Substitutions in a minibinder against a RHIM domain-containing protein

The target was a RHIM domain-containing protein from Micromonosporaceae, possibly just one domain of it. Its site was a mostly helical surface mixing nonpolar and charged side chains.

Target sequence: MGVELIVAALAAGASAGITGTASQAITDTYGLLKQLIKRRFAGREQAREALEGEETEPGVWQTRIGDDLRQSGAADDGQILAAARELLALADPRTAATFNISGTVHGAVGQFYEQVSFDQRTQTSEPRPPQDPAAH

Starting binder, 64 residues in three helices: DEIAQAYYDLLTDMAEDGDDDEEWEQMFRLYVSYLRRRGAATGREIRRIRRELERIKRRRRRRQ

Folding the sequences together gives this model.
Amino acid sequence: MGVELIVAALAAGASAGITGTASQAITDTYGLLKQLIKRRFAGREQAREALEGEETEPGVWQTRIGDDLRQSGAADDGQILAAARELLALADPRTAATFNISGTVHGAVGQFYEQVSFDQRTQTSEPRPPQDPAAH
Amino acid sequence: DEIAQAYYDLLTDMAEDGDDDEEWEQMFRLYVSYLRRRGAATGREIRRIRRELERIKRRRRRRQ
């Protein structure tokens, strides 16, 4: 599963860059992911050259560097996987959903913030008086 | 923050390995951009972090 996630993230990042739609968050995370992989690819010159390409198809990435990702340990590297999850969620949320990624969702759609921040009640159960200085 | 740690570890490794200063600076700018977007660092904190990482680079240069 690690290789599939990484190549999907690389393809999504490259697609966003080529179409001119990459946000700063996408650009930053794409650069981080590539540099982390590049350091894992020390001594793998052909893989390092392939990594510099901008391929929008995950299958092409898998063909070019999939074996290197496994053999270098990149596919099992927690930091690489975290960067890949973040990038995919930012650049291609639909594909991220197919991997069941529950990390940082792009646009944490409005319901998410409401669920996180309403909960004074689950902690203290103090609904009325203390937070209404104007009404009291 | 696993992403913030990944940036810091990468910058530390690049400094210790003697990677090109321009590549290091580029990556540091990405790190700062990430931290600012997350609200995780002020300008003062960013300058402190840079100073810490620069000490690694200076120590390496002394060893040649």
């Amino acid at each position: 599963m690690g290789v599939e996630l990484i190549v999907a993230a690389l393809a999504a990042g490259a697609s966003a860059g080529i179409t001119g739609t990459a946000s700063q968050a996408i650009t930053d995370t794409y650069g981080l992911l590539k540099q982390l992989i590049k350091r894992r690819f020390a001594g793998r010159e052909q893989a390092r050259e392939a990594l510099e390409g901008e391929e929008t198809e995950p299958g092409v990435w898998q063909t070019r560097i999939g074996d290197d990702l496994r053999q270098s340990g990149a596919a099992d590297d927690g930091q690489i996987l975290a960067a890949a999850r973040e990038l995919l969620a930012l650049a291609d949320p639909r594909t991220a959903a197919t991997f069941n990624i529950s990390g940082t969702v792009h646009g944490a759609v409005g319901q998410f913030y409401e669920q996180v921040s309403f909960d004074q009640r689950t902690q203290t159960s103090e609904p009325r008086p203390p937070q209404d200085p104007a009404a009291h | 923050d696993e992403i913030a740690q990944a940036y810091y570890d990468l910058l530390t490794d690049m400094a210790e390995d003697g990677d090109d200063d321009e590549e290091w600076e580029q990556m540091f700018r990405l790190y700062v951009s990430y931290l600012r977007r997350r609200g995780a660092a002020t300008g003062r904190e960013i300058r402190r972090i840079r100073r810490e990482l620069e000490r690694i680079k200076r120590r390496r240069r002394r060893r040649q």

All structures and binding outcomes here were computed, not measured. Each step made substitutions in the binder and was compared with the best design so far.

The first step was Y7→F/E52→R. In helix 1, Y7 lay against target L32 and hydrogen-bonded to the target's D28 backbone; E52, in helix 3, had no stable contact. I'd call the pair a big predicted winner, and it was kept. The binder shifted, F7 packed against target D28 and L32, and R52 hydrogen-bonded to the target's H136 backbone. A purely nonpolar ring may suit L32, but either substitution could explain the gain.

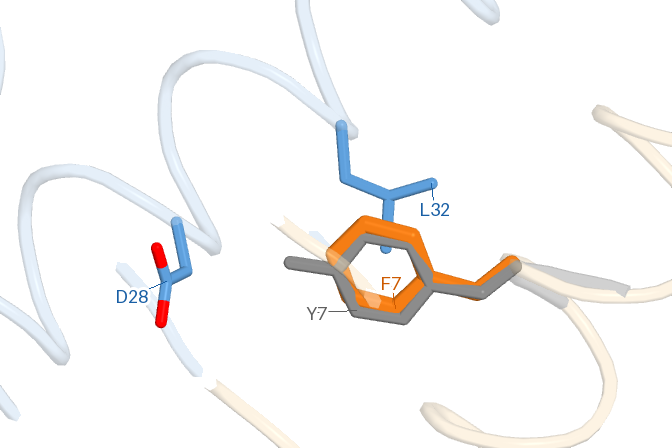
Y7→F near target D28 and L32, with the old binder overlaid on the new pose (old side chain gray, new orange, target residues blue). Only one of the repeated predictions is pictured each time, with dashes for its possible hydrogen bonds; only those that persist from model to model count as bonds in the text.

Next came I3→T/R38→Y. I3 rested on target A82 and E86, while R38 had no lasting partner. Predicted affinity fell sharply. T3 hydrogen-bonded to target E86, which Y38 only grazed. A polar bond may have been a poor trade for isoleucine's nonpolar bulk.

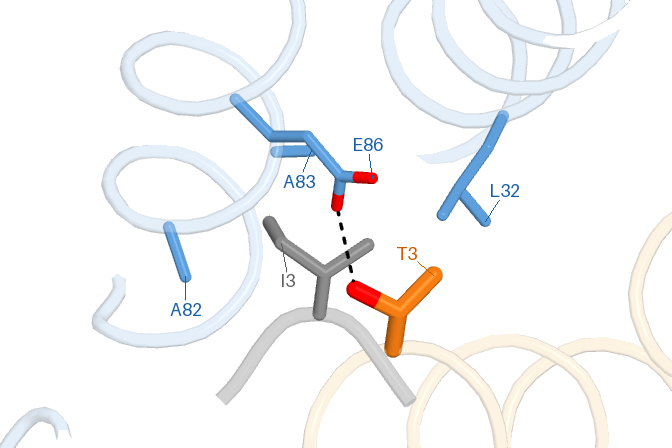
I3→T near target L32, A82, A83 and E86.

In M14→E/A40→F, the methionine had lain along target Q35 and R39, and the loop alanine had no steady contact. Versus the best design so far, modelled binding was far worse. No reliable pose emerged. Glutamate might seem a natural partner for R39, but methionine's packing may have mattered more.

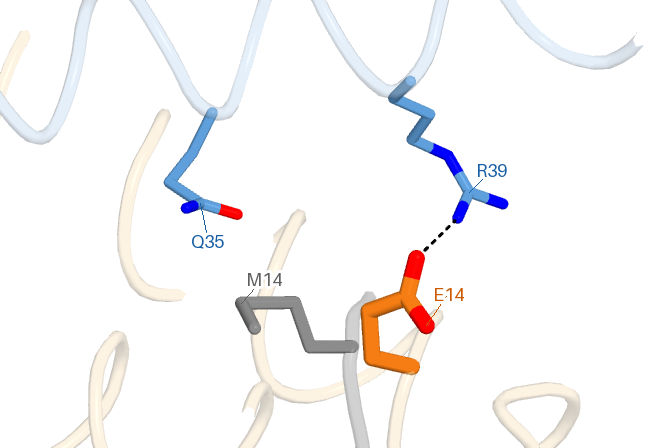
M14→E near target Q35 and R39.

R38→M alone replaced a helix 2 arginine with no regular partner. Once it was in the sequence, expected affinity was about unchanged, and it was not kept. Methionine found no partner either, suggesting that the charge contributed little at this stage.

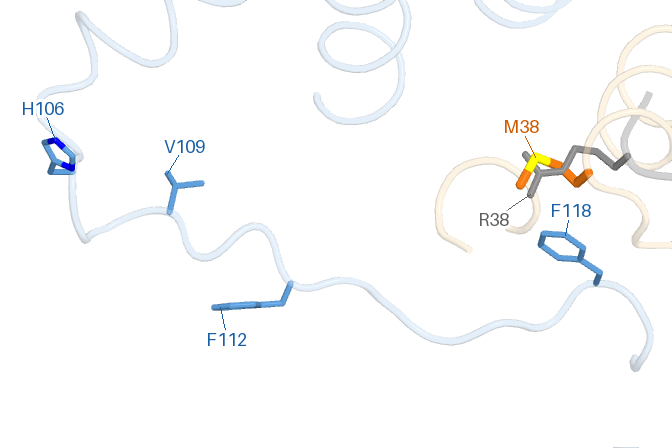
R38→M with target H106, V109, F112 and F118.

A4→I/A41→L enlarged two alanines, neither in steady contact with the target. Per the model, binding moved downward. The pose shifted, but neither new side chain engaged the target, so their contacts did not explain the loss.

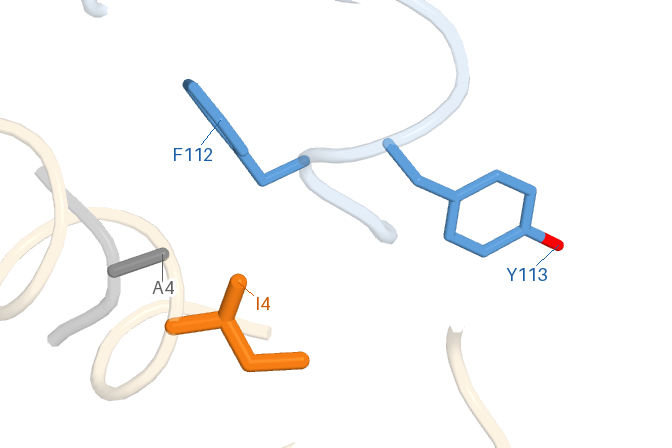
A4→I with target F112 and Y113.

R37→I replaced an arginine that leaned on target A25 and formed a salt bridge with target D28. I'd call it roughly neutral for predicted binding, and arginine stayed. I37 packed against target Q24 and A25, perhaps making up for the lost bridge.

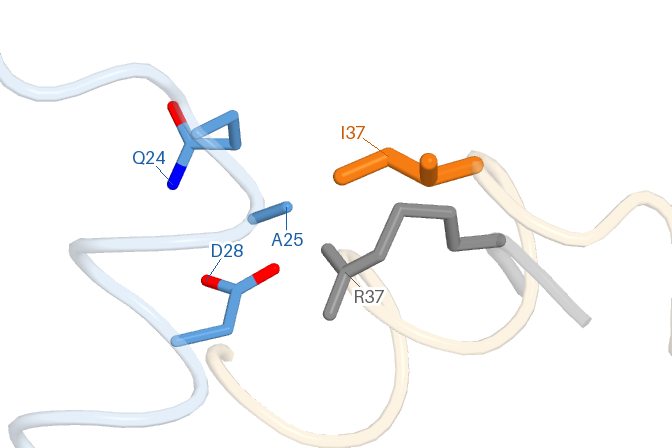
R37→I near target Q24, A25 and D28.

The next step was A4→V/M27→A. A4 had no stable partner, whereas M27, in helix 2, covered target G31 and Q35. Predicted affinity dropped steeply. The model could not place the binder with confidence. Glycine leaves room for a partner's long side chain, and alanine was probably too short to fill it.

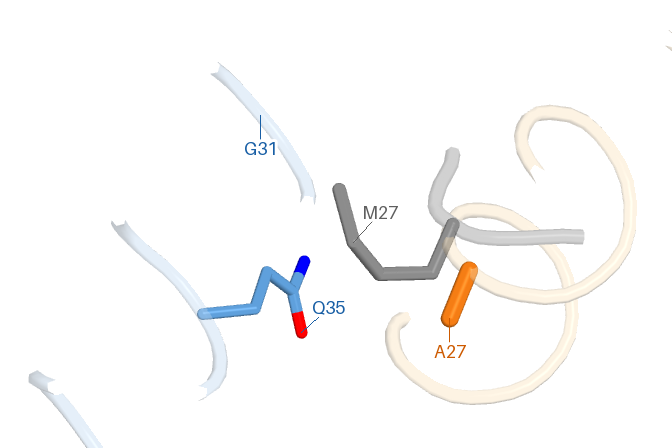
M27→A near target G31 and Q35.

M14→L/A41→E changed the methionine on target Q35 and R39 and a loop alanine with no steady contact. Against the best design so far, computed binding was much worse. L14 kept only R39, and E41 found no partner. Binder D19 lost its salt bridge to R39, and binder M27 lost target G31 while gaining L32. Methionine's flexible reach may matter, although both of its replacements came with a second substitution.

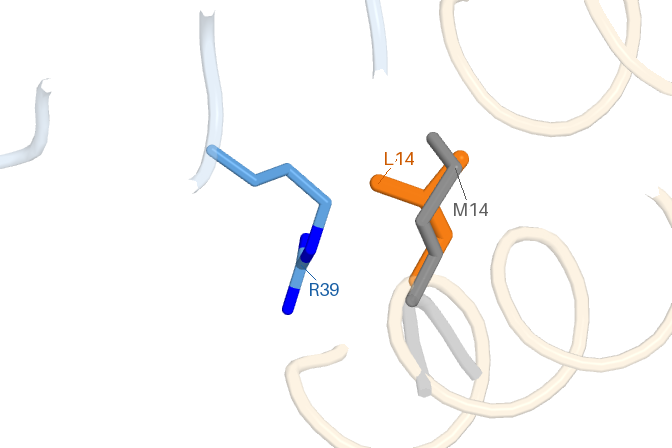
M14→L near target R39, with the old binder overlaid on the new pose.

Y34→V shrank a helix 2 tyrosine that only brushed target D28. With valine in place, expected affinity was higher, and it was carried forward. V34 packed against D28, while binder I3 traded target A82 for L32. The smaller side chain probably let the helices settle into a better fit.

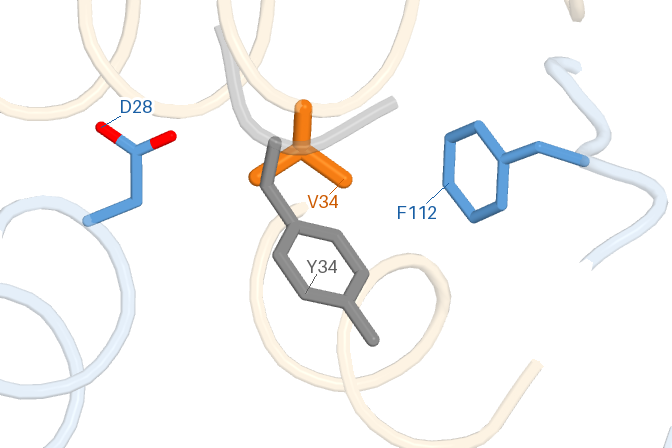
Y34→V with target D28 and F112.

Y8→D/E45→G altered two helical residues with no lasting target contact. Per the model, binding moved far downward. No dependable pose was found. Lost contacts could not explain this, but aspartate and glycine both favor helices poorly and may have weakened the fold.

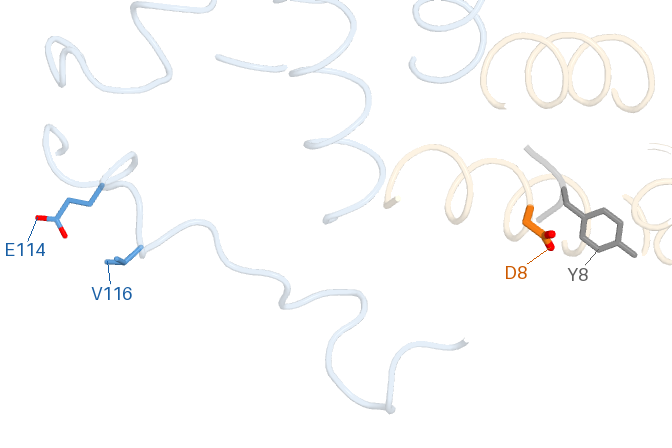
Y8→D with target E114 and V116.

I49→N changed a helix 3 isoleucine that did not steadily touch the target. I'd call it a predicted loser. N49 made no stable contact either, but the binder shifted and its A6 came off target Q79. Isoleucine may have helped hold the helices in position.

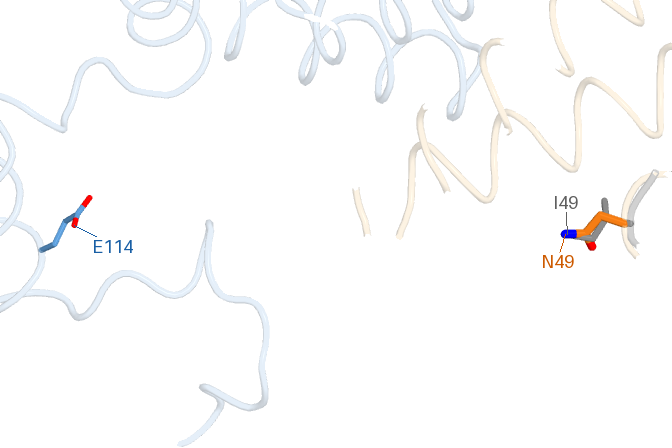
I49→N with target E114.

D1→S/A40→L changed two loop residues that each grazed target Y113. Predicted affinity went up, and both were kept. S1 lightly touched target F112, Y113 and E114, while L40 had no steady partner. Removing a negative charge near E114 may have helped, but such faint contacts settled little.

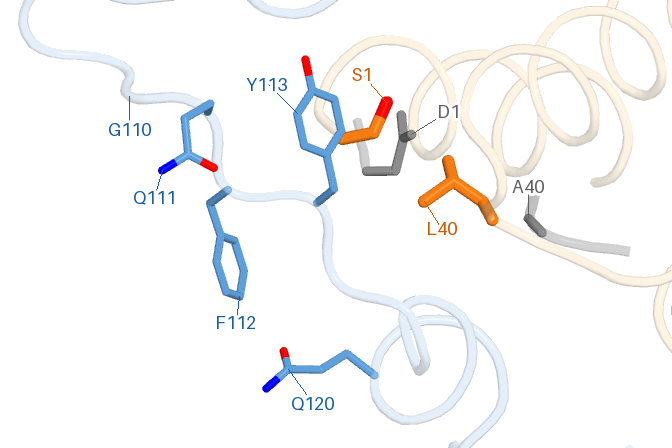
D1→S/A40→L with target G110, Q111, F112, Y113 and Q120.

In D9→H/L10→T, the aspartate had hydrogen-bonded to target Q79 and the leucine had nestled against target Q35 and L36. Versus the best design so far, the variant was predicted to bind far worse. Its placement became uncertain, plausibly because both a hydrogen bond and a nonpolar contact were disturbed.

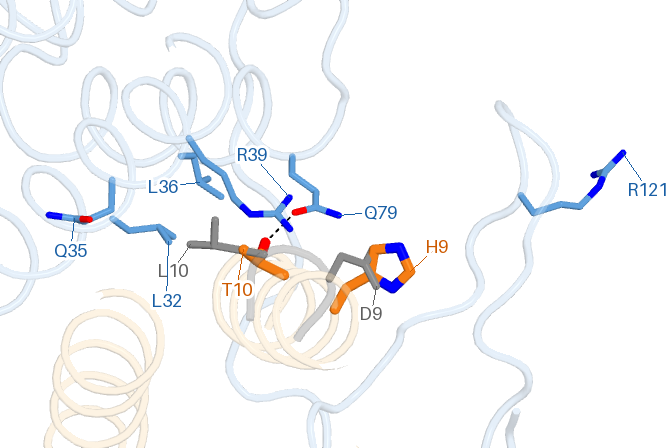
D9→H/L10→T near target L32, Q35, L36, R39 and Q79.

A4→E/E23→D changed an alanine without a steady partner and a glutamate that formed a salt bridge with target K38. Once both were in, expected affinity was much lower. The model gave no trustworthy complex. Aspartate keeps the charge but may not reach K38; however, every variant that changed A4 had also fared poorly.

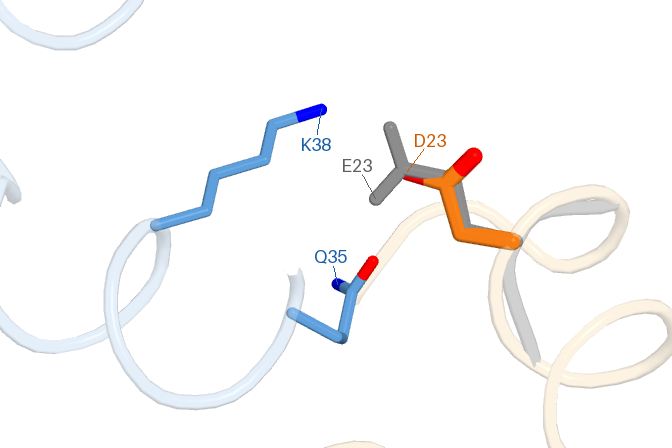
E23→D near target Q35 and K38, with the variant overlaid on the earlier design's pose.

L10→Y/V34→Y put tyrosines in place of the leucine on target Q35 and L36 and the valine on target D28. Per the model, binding moved steeply downward. No convincing pose remained. Earlier designs had docked with Y34, so crowding by Y10 was the likelier cause of that.

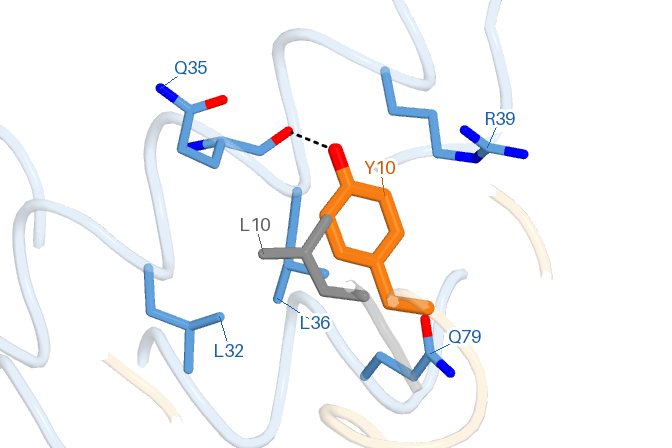
L10→Y near target L32, Q35, L36, R39 and Q79.

L10→M/R37→L changed that same leucine and the arginine touching target A25 and D28. I'd call the pair a heavy predicted loser. The binder had no well-defined position. Since position 37 had tolerated isoleucine, I suspect that position 10 needed leucine's branched shape, though this was never tested alone.

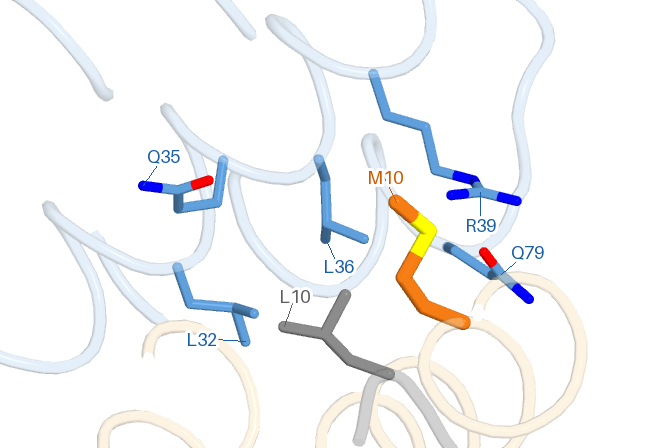
L10→M near target L32, Q35, L36, R39 and Q79.

Q5→E/S33→A replaced a glutamine that skimmed target Q79 and S117 and a serine hydrogen-bonded to target D28. Predicted affinity went far down. The docking became unreliable. Alanine lacks the hydroxyl for that bond, which seems the simpler explanation, though the added charge could also have hurt.

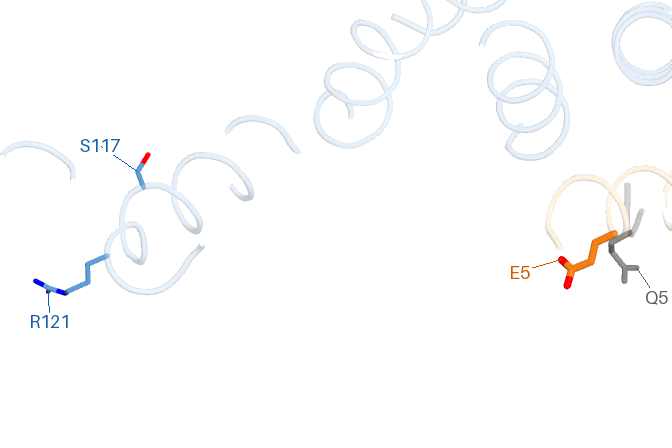
Q5→E with target S117 and R121.

A6→G/R48→I changed an alanine tucked against target L32 and Q79 and an arginine just reaching target A134. Relative to the best design so far, modelled binding was far worse. No pose could be assigned confidently. Glycine removes a packing methyl group and loosens helices, and either effect may have contributed.

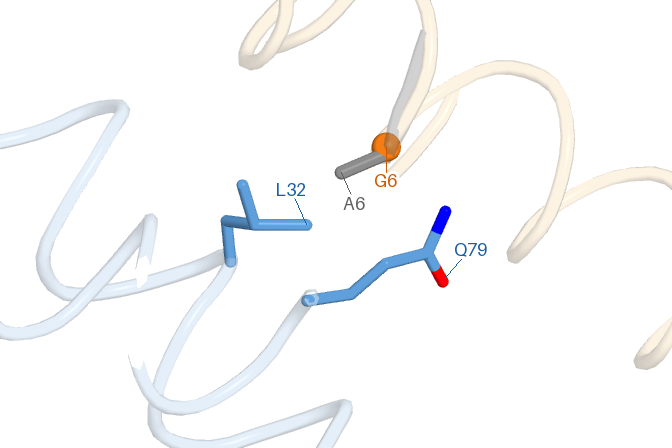
A6→G near target L32 and Q79, with the variant overlaid on the earlier design's pose.

The best design overall carried D1→S/Y7→F/Y34→V/A40→L/E52→R. Its modelled interface was confident, and it was predicted to bind far better than the start.

Final sequence: SEIAQAFYDLLTDMAEDGDDDEEWEQMFRLYVSVLRRRGLATGREIRRIRRRLERIKRRRRRRQ

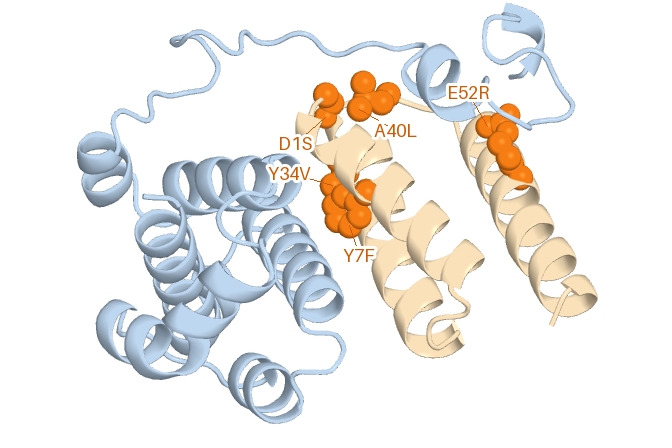
The final complex, with the target pale blue, the binder pale orange and side chains that differ from the start as orange spheres.

The predictions favored a closely fitted nonpolar center. Binder I3, A6 and F7 gathered around target L32, L10 met Q35 and L36, and the long M14 and M27 side chains flanked Q35. At target D28, they favored a compact valine at binder position 34, the only gain traced to a single substitution, alongside L30 and the S33 hydroxyl.

Around that center, the favored design supplied complementary polar groups: binder D9 for target Q79, D17 and D19 for target R39, and E23 for target K38. Binder R37, R38 and R52 ended up in salt bridges with target D28, E86 and E126, respectively, although 37 and 38 had each accepted a nonpolar replacement earlier.

The predictions argued against shortening or reshaping the central side chains, putting glycine in helices, and treating residues without target contacts, such as binder I49, as free to change. Most of those warnings came from paired substitutions, so they apply less firmly to any one position.